# Single changes in an antibody Fv modelled against a Paenibacillus protein

The target is a copper amine oxidase N-terminal domain-containing protein from Paenibacillus, possibly represented here by a single domain.

Target sequence: MNGNKLSVSSEPLIYQNTNLVPLREIAEGLGATLNYDNNSGTIGVTKGNSKMTLTIGSKIVFYNGSSETVSAAPKVIKGVTYVPAQVFARGLGAGIELDSIITL

Starting Fv: VH: EVQLVESGGGVVQPGGSLRLSCVASGFTFRNYEINWVRQAPGKGLEWVAFVNVGDGITYYAESVRGRFTISRDDSKNTVFLQMDSLRPEDTAIYYCAKRVYREVGHRVIAFLEHWGQGTLVTVSS VL: QSALTQPASVSGSPGQSITISCTGTTSDIGEYDSVSWYQQHPGKAPKAIIFDNHPASSGISNRFSGSKFGNTASLTISGLQAEDEADYYCAAERNGDTFLFGGGTKVTVL

Computed backbone of the complex, before any changes:
Amino acid sequence: MNGNKLSVSSEPLIYQNTNLVPLREIAEGLGATLNYDNNSGTIGVTKGNSKMTLTIGSKIVFYNGSSETVSAAPKVIKGVTYVPAQVFARGLGAGIELDSIITL
Amino acid sequence: EVQLVESGGGVVQPGGSLRLSCVASGFTFRNYEINWVRQAPGKGLEWVAFVNVGDGITYYAESVRGRFTISRDDSKNTVFLQMDSLRPEDTAIYYCAKRVYREVGHRVIAFLEHWGQGTLVTVSS
Amino acid sequence: QSALTQPASVSGSPGQSITISCTGTTSDIGEYDSVSWYQQHPGKAPKAIIFDNHPASSGISNRFSGSKFGNTASLTISGLQAEDEADYYCAAERNGDTFLFGGGTKVTVL
Repeated sequence: MNGNKLSVSSEPLIYQNTNLVPLREIAEGLGATLNYDNNSGTIGVTKGNSKMTLTIGSKIVFYNGSSETVSAAPKVIKGVTYVPAQVFARGLGAGIELDSIITL
Repeated sequence: EVQLVESGGGVVQPGGSLRLSCVASGFTFRNYEINWVRQAPGKGLEWVAFVNVGDGITYYAESVRGRFTISRDDSKNTVFLQMDSLRPEDTAIYYCAKRVYREVGHRVIAFLEHWGQGTLVTVSS
Repeated sequence: QSALTQPASVSGSPGQSITISCTGTTSDIGEYDSVSWYQQHPGKAPKAIIFDNHPASSGISNRFSGSKFGNTASLTISGLQAEDEADYYCAAERNGDTFLFGGGTKVTVL
């Protein structure tokens, strides 16, 4: 099972009745690259042709020009950006297997 | 160039109300949280309030909770602070400041990058 | 929650180095918390100078440096100059939303 699961050092947390997961550890474990853009105030997450754009404090997430309202806004706590796990399914094409990995 | 301009300060009696405005320019306003920080005469800085950019969740210092209301209007690049039931201890210069997030290594750090000039609120009889 | 503790004043002569301390509890300034520093000249708005140990903007002099050990953050001003005479505030972010400021330190250049 280790080949299909991510190991994370930061614990998930509950915020606004939503389980939040660490963005960088999961995104990089899925082979994505992060960019914190100080000019636009956004976080870009890119893997191949897939891109998602997040804004801390906003429930609106953009995916290659479309958008979704997620259950909780991205939040930074003690240096770690936390996001709802749902963004990985739509933004990076990580389906049921990502959900199984995140629920470790 | 980033600019933040506060207005709406003035002199009011205890129990009165004021509405402050913070008009922003030079950045993508809808992506940044604007905070209010106040400074009583001869005293230090006290964080007061902010509102999240997209979900509208508000945060207040305990000293103002229930009396102050923060809001934002993205179409006007403006944050408002409605101050009700004002007390003499609310006398201060009120600054608005742009909260930013910077990634250094694998840590993301928040701080108040740009500040306005402030607007004076005086609560006295 | 208690405010961050700073000395009320610090003084130095031109060309010297001075250090301003900022102490909190473990919940205010723990291992994974960061501290930012703000300079305020008389009659002016505060200006961000340091976040953690980095300059807040490209225009901040490299004479300003930040450090942290345990629950204490420090701002060091090397090569002290007359224009460094100001009030200095530390701040820590709490719970991902609020800021807690120190009481401020008046720097006097002798």

The site spans helical R24, strand residues including Y15, Y36, G41 and V76, and loops bearing N38–S40, T55–K59 and K78–G79. The heavy-chain CDRs cover most of it, while CDR-L1 meets K78. All structures and binding effects described here come from computation, not measurement.

Binder residues carry the prefix H: or L: and are numbered sequentially along each chain. Unprefixed residues belong to the target. Each variant is built on and compared with the incumbent, the best design so far.

## H:R102->E

H:R102->E gives a far poorer predicted binder. The CDR-H3 arginine lies against N38 and hydrogen-bonds to it, whereas the glutamate only grazes I77 and K78 in a different pose. Shortening the side chain and reversing its charge may remove an anchor for the loop.

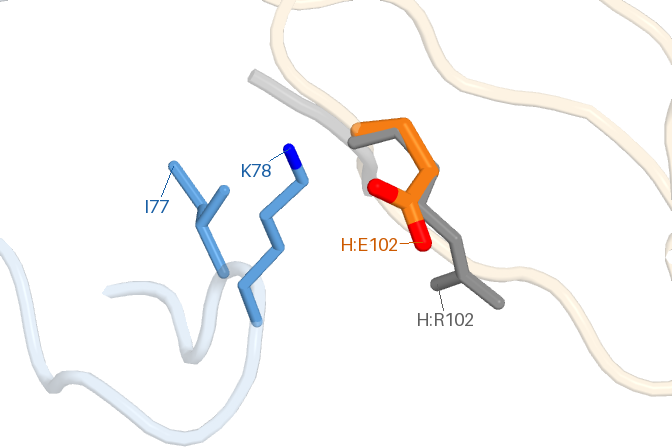
H:R102->E near I77 and K78, with the old binder overlaid on the new pose (old side chain gray, new orange, target blue). Here and below, any dashes link polar atoms that lie close in one sampled model; the text counts only contacts that most of the models share.

## H:V53->P

H:V53->P is predicted to stabilize the complex and becomes the incumbent. In CDR-H2, valine rests on G57 and S58, while proline rests on T55 and G57. Its compact ring restricts the backbone and may hold the CDR in a shape that suits this target loop.

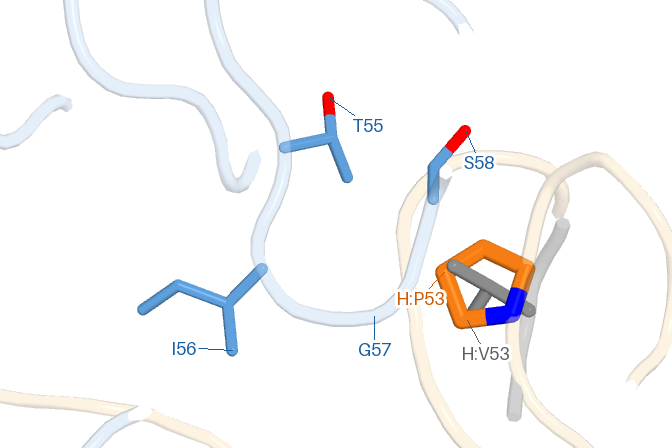
H:V53->P beside T55, I56, G57 and S58.

## H:P53->I

With H:P53->I, predicted binding falls sharply. Isoleucine trades the T55 contact for S58 and forms a backbone hydrogen bond with G57, so the contacts alone do not explain the drop. Being larger than both valine and proline, it may fit poorly here. Proline stays.

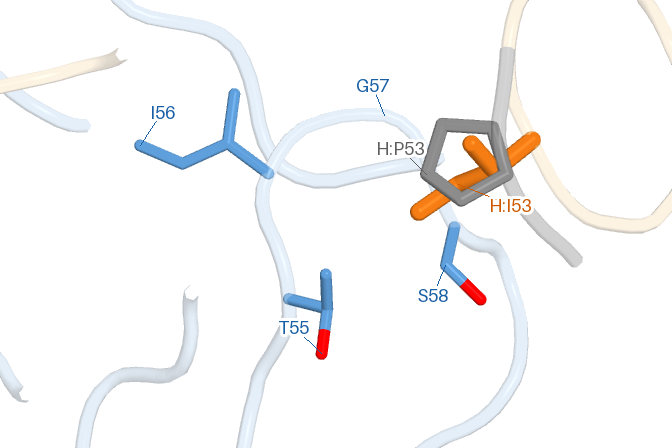
H:P53->I beside T55, I56, G57 and S58.

## L:D33->N

L:D33->N leaves predicted binding about the same and is not kept. Neutralizing this CDR-L1 aspartate removes its salt bridge with K78, and H:N31 loses contact with G41. Possibly in compensation, L:E31 pairs with K78, H:D55 forms a backbone hydrogen bond with G57, and the L:G96 backbone bonds to K75.

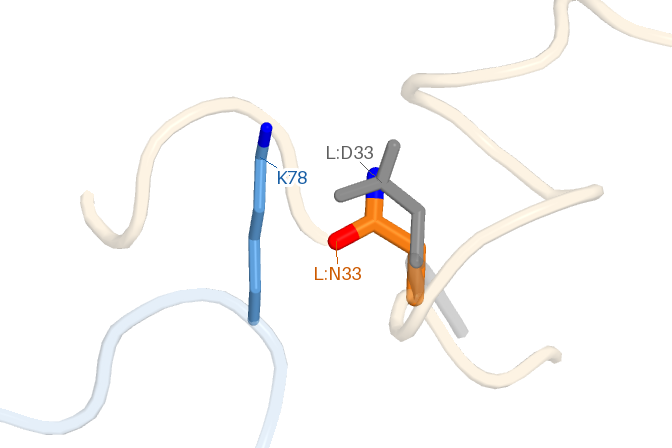
L:D33->N shown with K78.

## H:Y32->M

H:Y32->M is predicted to destabilize the complex and is dropped. The CDR-H1 tyrosine covers S40 and G41 and hydrogen-bonds to the N38 and G41 backbone. Methionine holds no steady contact, perhaps because a flexible chain replaces a flat ring poorly. The pose shifts, H:N31 loses its S40 bond and G41 contact, and H:N52 leaves G57, although H:G54 and H:D55 gain hydrogen bonds to G57 and Y15, respectively.

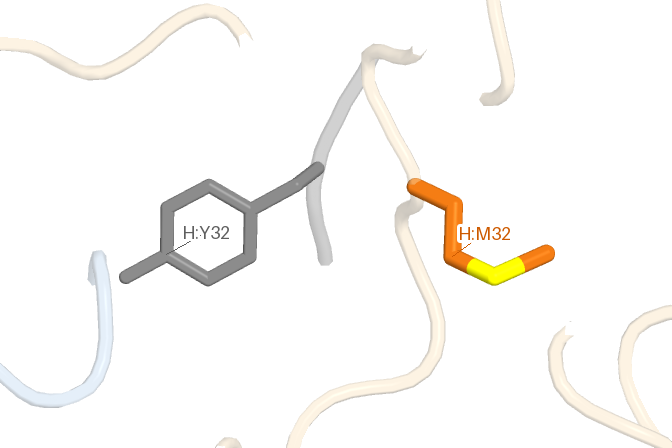
H:Y32->M, with the old binder overlaid on the new pose and no target residue near enough to draw.

## H:E103->D

H:E103->D yields a better predicted binder, which takes over as the incumbent. Both acids at this CDR-H3 position form a salt bridge with R24 and sit against Y36. Elsewhere, the L:G96 backbone gains a hydrogen bond to K75. The shorter aspartate may keep the charge pair with less flexibility and let the Fv seat more snugly.

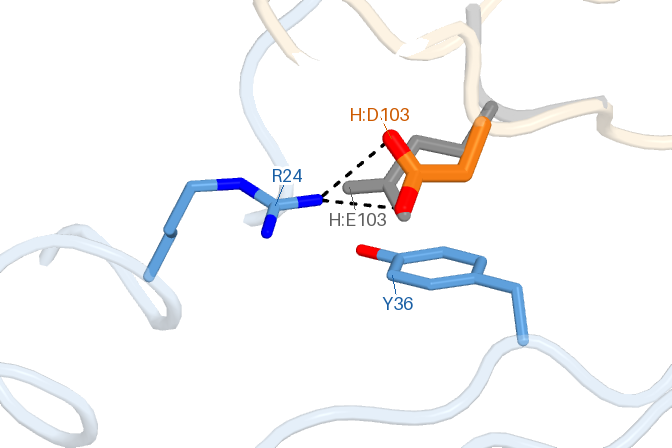
H:E103->D with R24 and Y36.

## H:Y101->M

A much poorer predicted binder results from H:Y101->M. Like tyrosine, methionine touches the hydrophobic I56 and V76 from CDR-H3, but the L:G96 bond to K75 disappears. A broad, rigid ring probably fills this patch better than a slender chain.

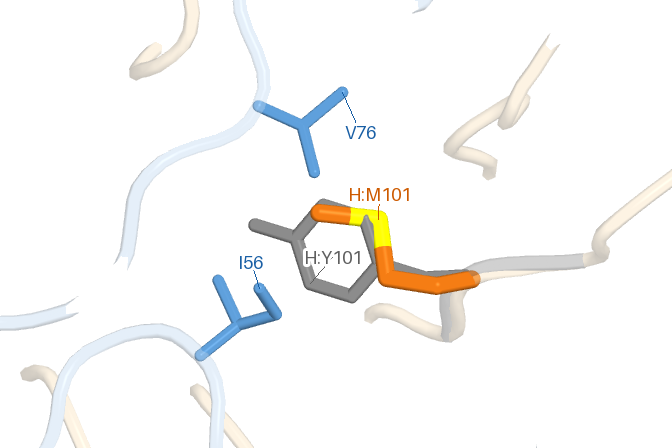
H:Y101->M against I56 and V76.

## H:Y32->F

H:Y32->F has little predicted effect, so tyrosine remains. Phenylalanine still covers S40 and G41 but lacks the hydrogen bonds to the N38 and G41 backbone. Taken with the methionine variant, this suggests that the ring matters more than its hydroxyl.

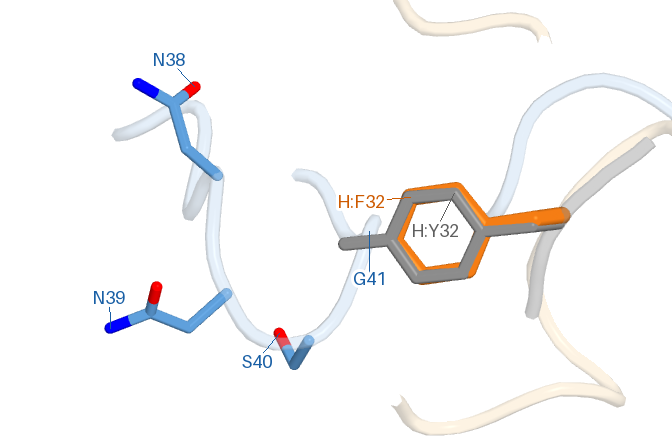
H:Y32->F beside N38, N39, S40 and G41.

## L:D33->E

L:D33->E neither stabilizes nor destabilizes the predicted complex appreciably, and aspartate is retained. Glutamate keeps the charge but merely brushes K78. Since asparagine is also tolerated, this particular salt bridge appears dispensable.

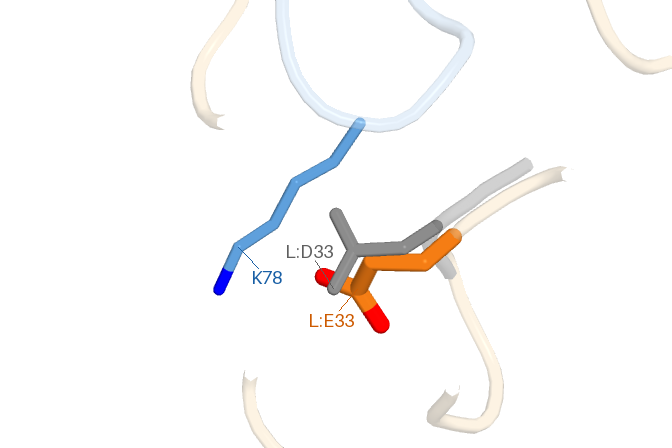
L:D33->E shown with K78.

## L:Y32->F

Predicted binding is essentially unchanged by L:Y32->F, which is set aside. The CDR-L1 tyrosine leans on K78, while phenylalanine only skims K78 and G79. Neither the hydroxyl nor the closer contact seems to contribute much.

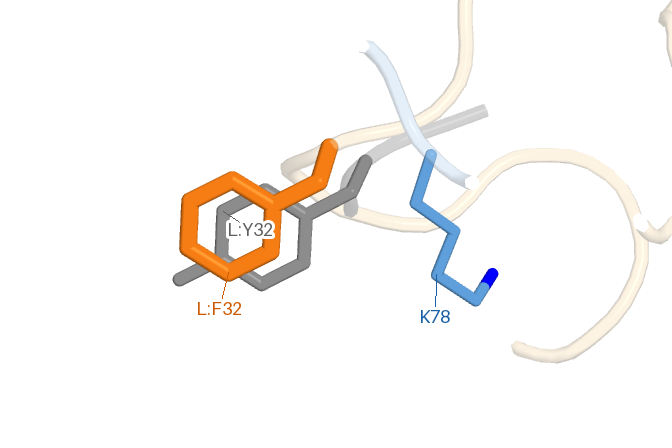
L:Y32->F next to K78.

## H:I57->V

H:I57->V is a comparable predicted binder and does not displace the incumbent. This CDR-H2 isoleucine has only a glancing contact with Q16, and valine is similarly marginal to Y15 and Q16. Removing a carbon at the rim probably costs little.

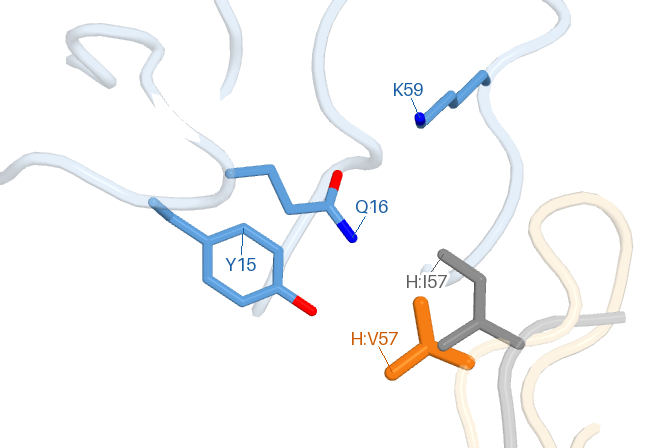
H:I57->V near Y15, Q16 and K59.

## H:G54->D

H:G54->D is predicted to destabilize the complex severely and is discarded. The CDR-H2 glycine lightly touches S58, but the variant has no reliable pose, so its contacts are uncertain. The loop may need glycine's backbone freedom or lack room for a charged side chain.

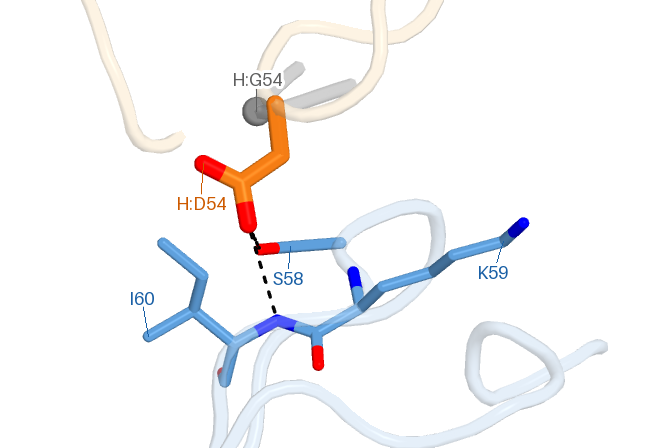
H:G54->D near S58, K59 and I60.

## H:Y101->R

H:Y101->R makes the Fv a far poorer predicted binder. Arginine still reaches I56 and V76, but it brings charge to a nonpolar patch, and the L:G96 bond to K75 is again lost. Because uncharged methionine also fares badly, loss of the aromatic ring is the likelier shared cause.

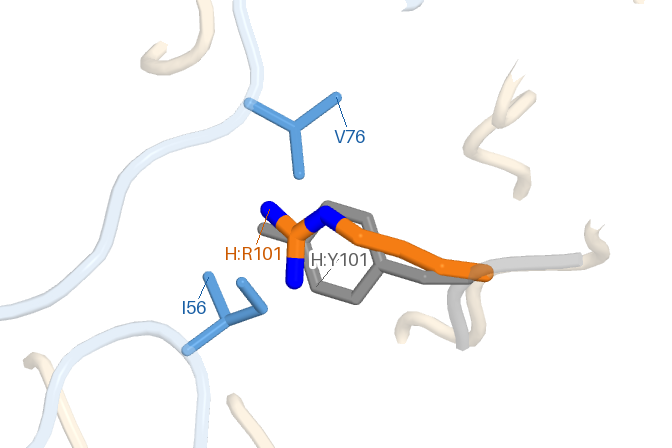
H:Y101->R against I56 and V76.

## H:D55->L

The predicted complex is about as stable with H:D55->L, and the incumbent stands. The CDR-H2 aspartate hardly meets G57 and K59, whereas leucine settles against K59, and the L:N95 backbone gains a hydrogen bond to K75. These additions bring no clear modelled benefit.

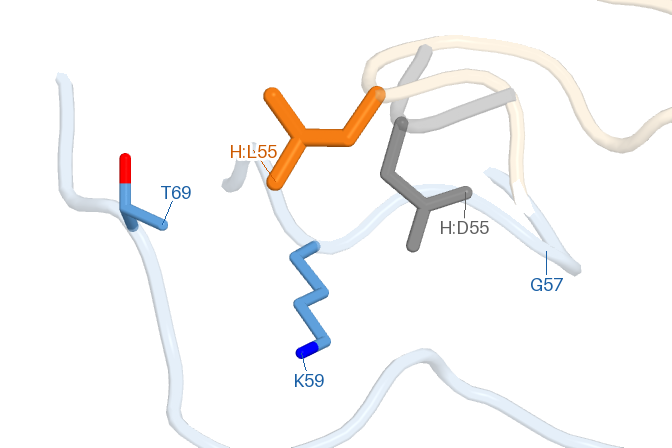
H:D55->L with G57, K59 and T69.

## L:N95->D

L:N95->D makes no real difference to predicted binding and is not adopted. The CDR-L3 asparagine grazes K75, I77 and K78, and aspartate grazes K75 and I77. The added charge forms no salt bridge with either lysine, which may explain the lack of effect.

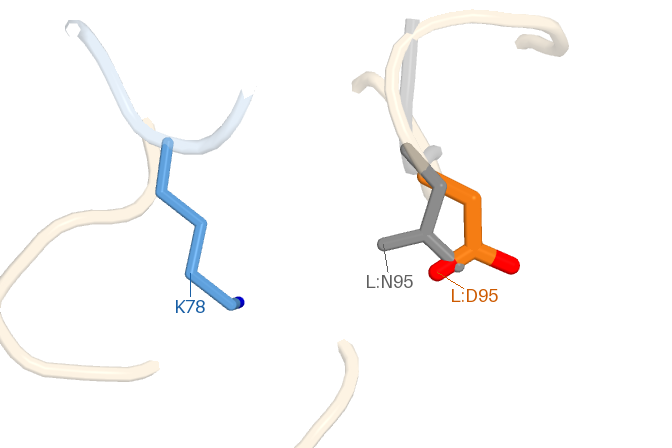
L:N95->D shown with K78.

## H:T28->L

H:T28->L is predicted to bind about as well as the incumbent and is not carried forward. In CDR-H1, threonine sits at the fringe of N39 and S40, while leucine makes fuller contact with S40. A small polar residue probably offers leucine little hydrophobic surface to bury.

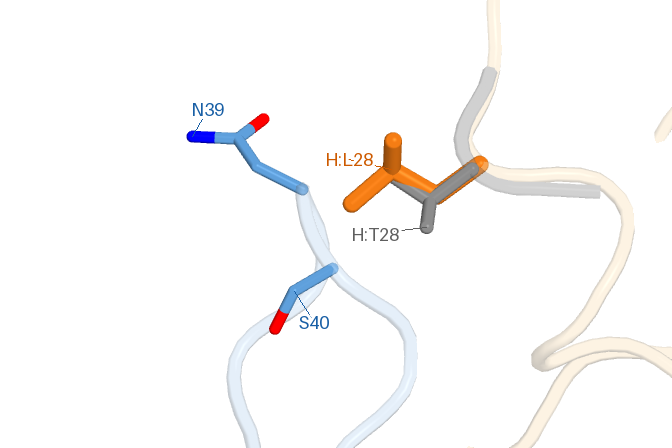
H:T28->L beside N39 and S40.

## Final design

The best design combines H:V53->P and H:E103->D. It is a far better predicted binder than the starting Fv, and its interface is modelled with confidence.

Final Fv: VH: EVQLVESGGGVVQPGGSLRLSCVASGFTFRNYEINWVRQAPGKGLEWVAFVNPGDGITYYAESVRGRFTISRDDSKNTVFLQMDSLRPEDTAIYYCAKRVYRDVGHRVIAFLEHWGQGTLVTVSS VL: QSALTQPASVSGSPGQSITISCTGTTSDIGEYDSVSWYQQHPGKAPKAIIFDNHPASSGISNRFSGSKFGNTASLTISGLQAEDEADYYCAAERNGDTFLFGGGTKVTVL

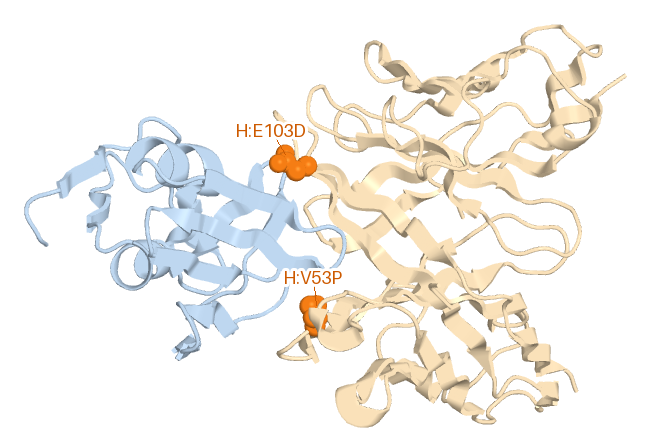
The final complex, with the target pale blue, the binder pale orange and the changed side chains as orange spheres.

## What the predictions favor

In CDR-H3, the predictions favor an aromatic H:Y101 over I56 and V76, H:R102 at N38, and the short acid H:D103 at R24 and Y36. In CDR-H1, they favor tyrosine or phenylalanine at H:32 over S40 and G41. In CDR-H2, they favor a compact H:P53 beside G57, followed by H:G54.

The final model also has hydrogen bonds from H:N31 to the S40 backbone and from H:Y59 to Y15. H:V108 lies against Y36 and V76 with a backbone bond to G79, while L:G96 and L:D97 engage K75. No variant changes these binder residues, so their requirements remain open.

H:28, H:55, H:57, L:32, L:33 and L:95 tolerate the changes tried, without predicted gain. The predictions argue against methionine at H:32, methionine or arginine at H:101, glutamate at H:102, isoleucine at H:53 and aspartate at H:54.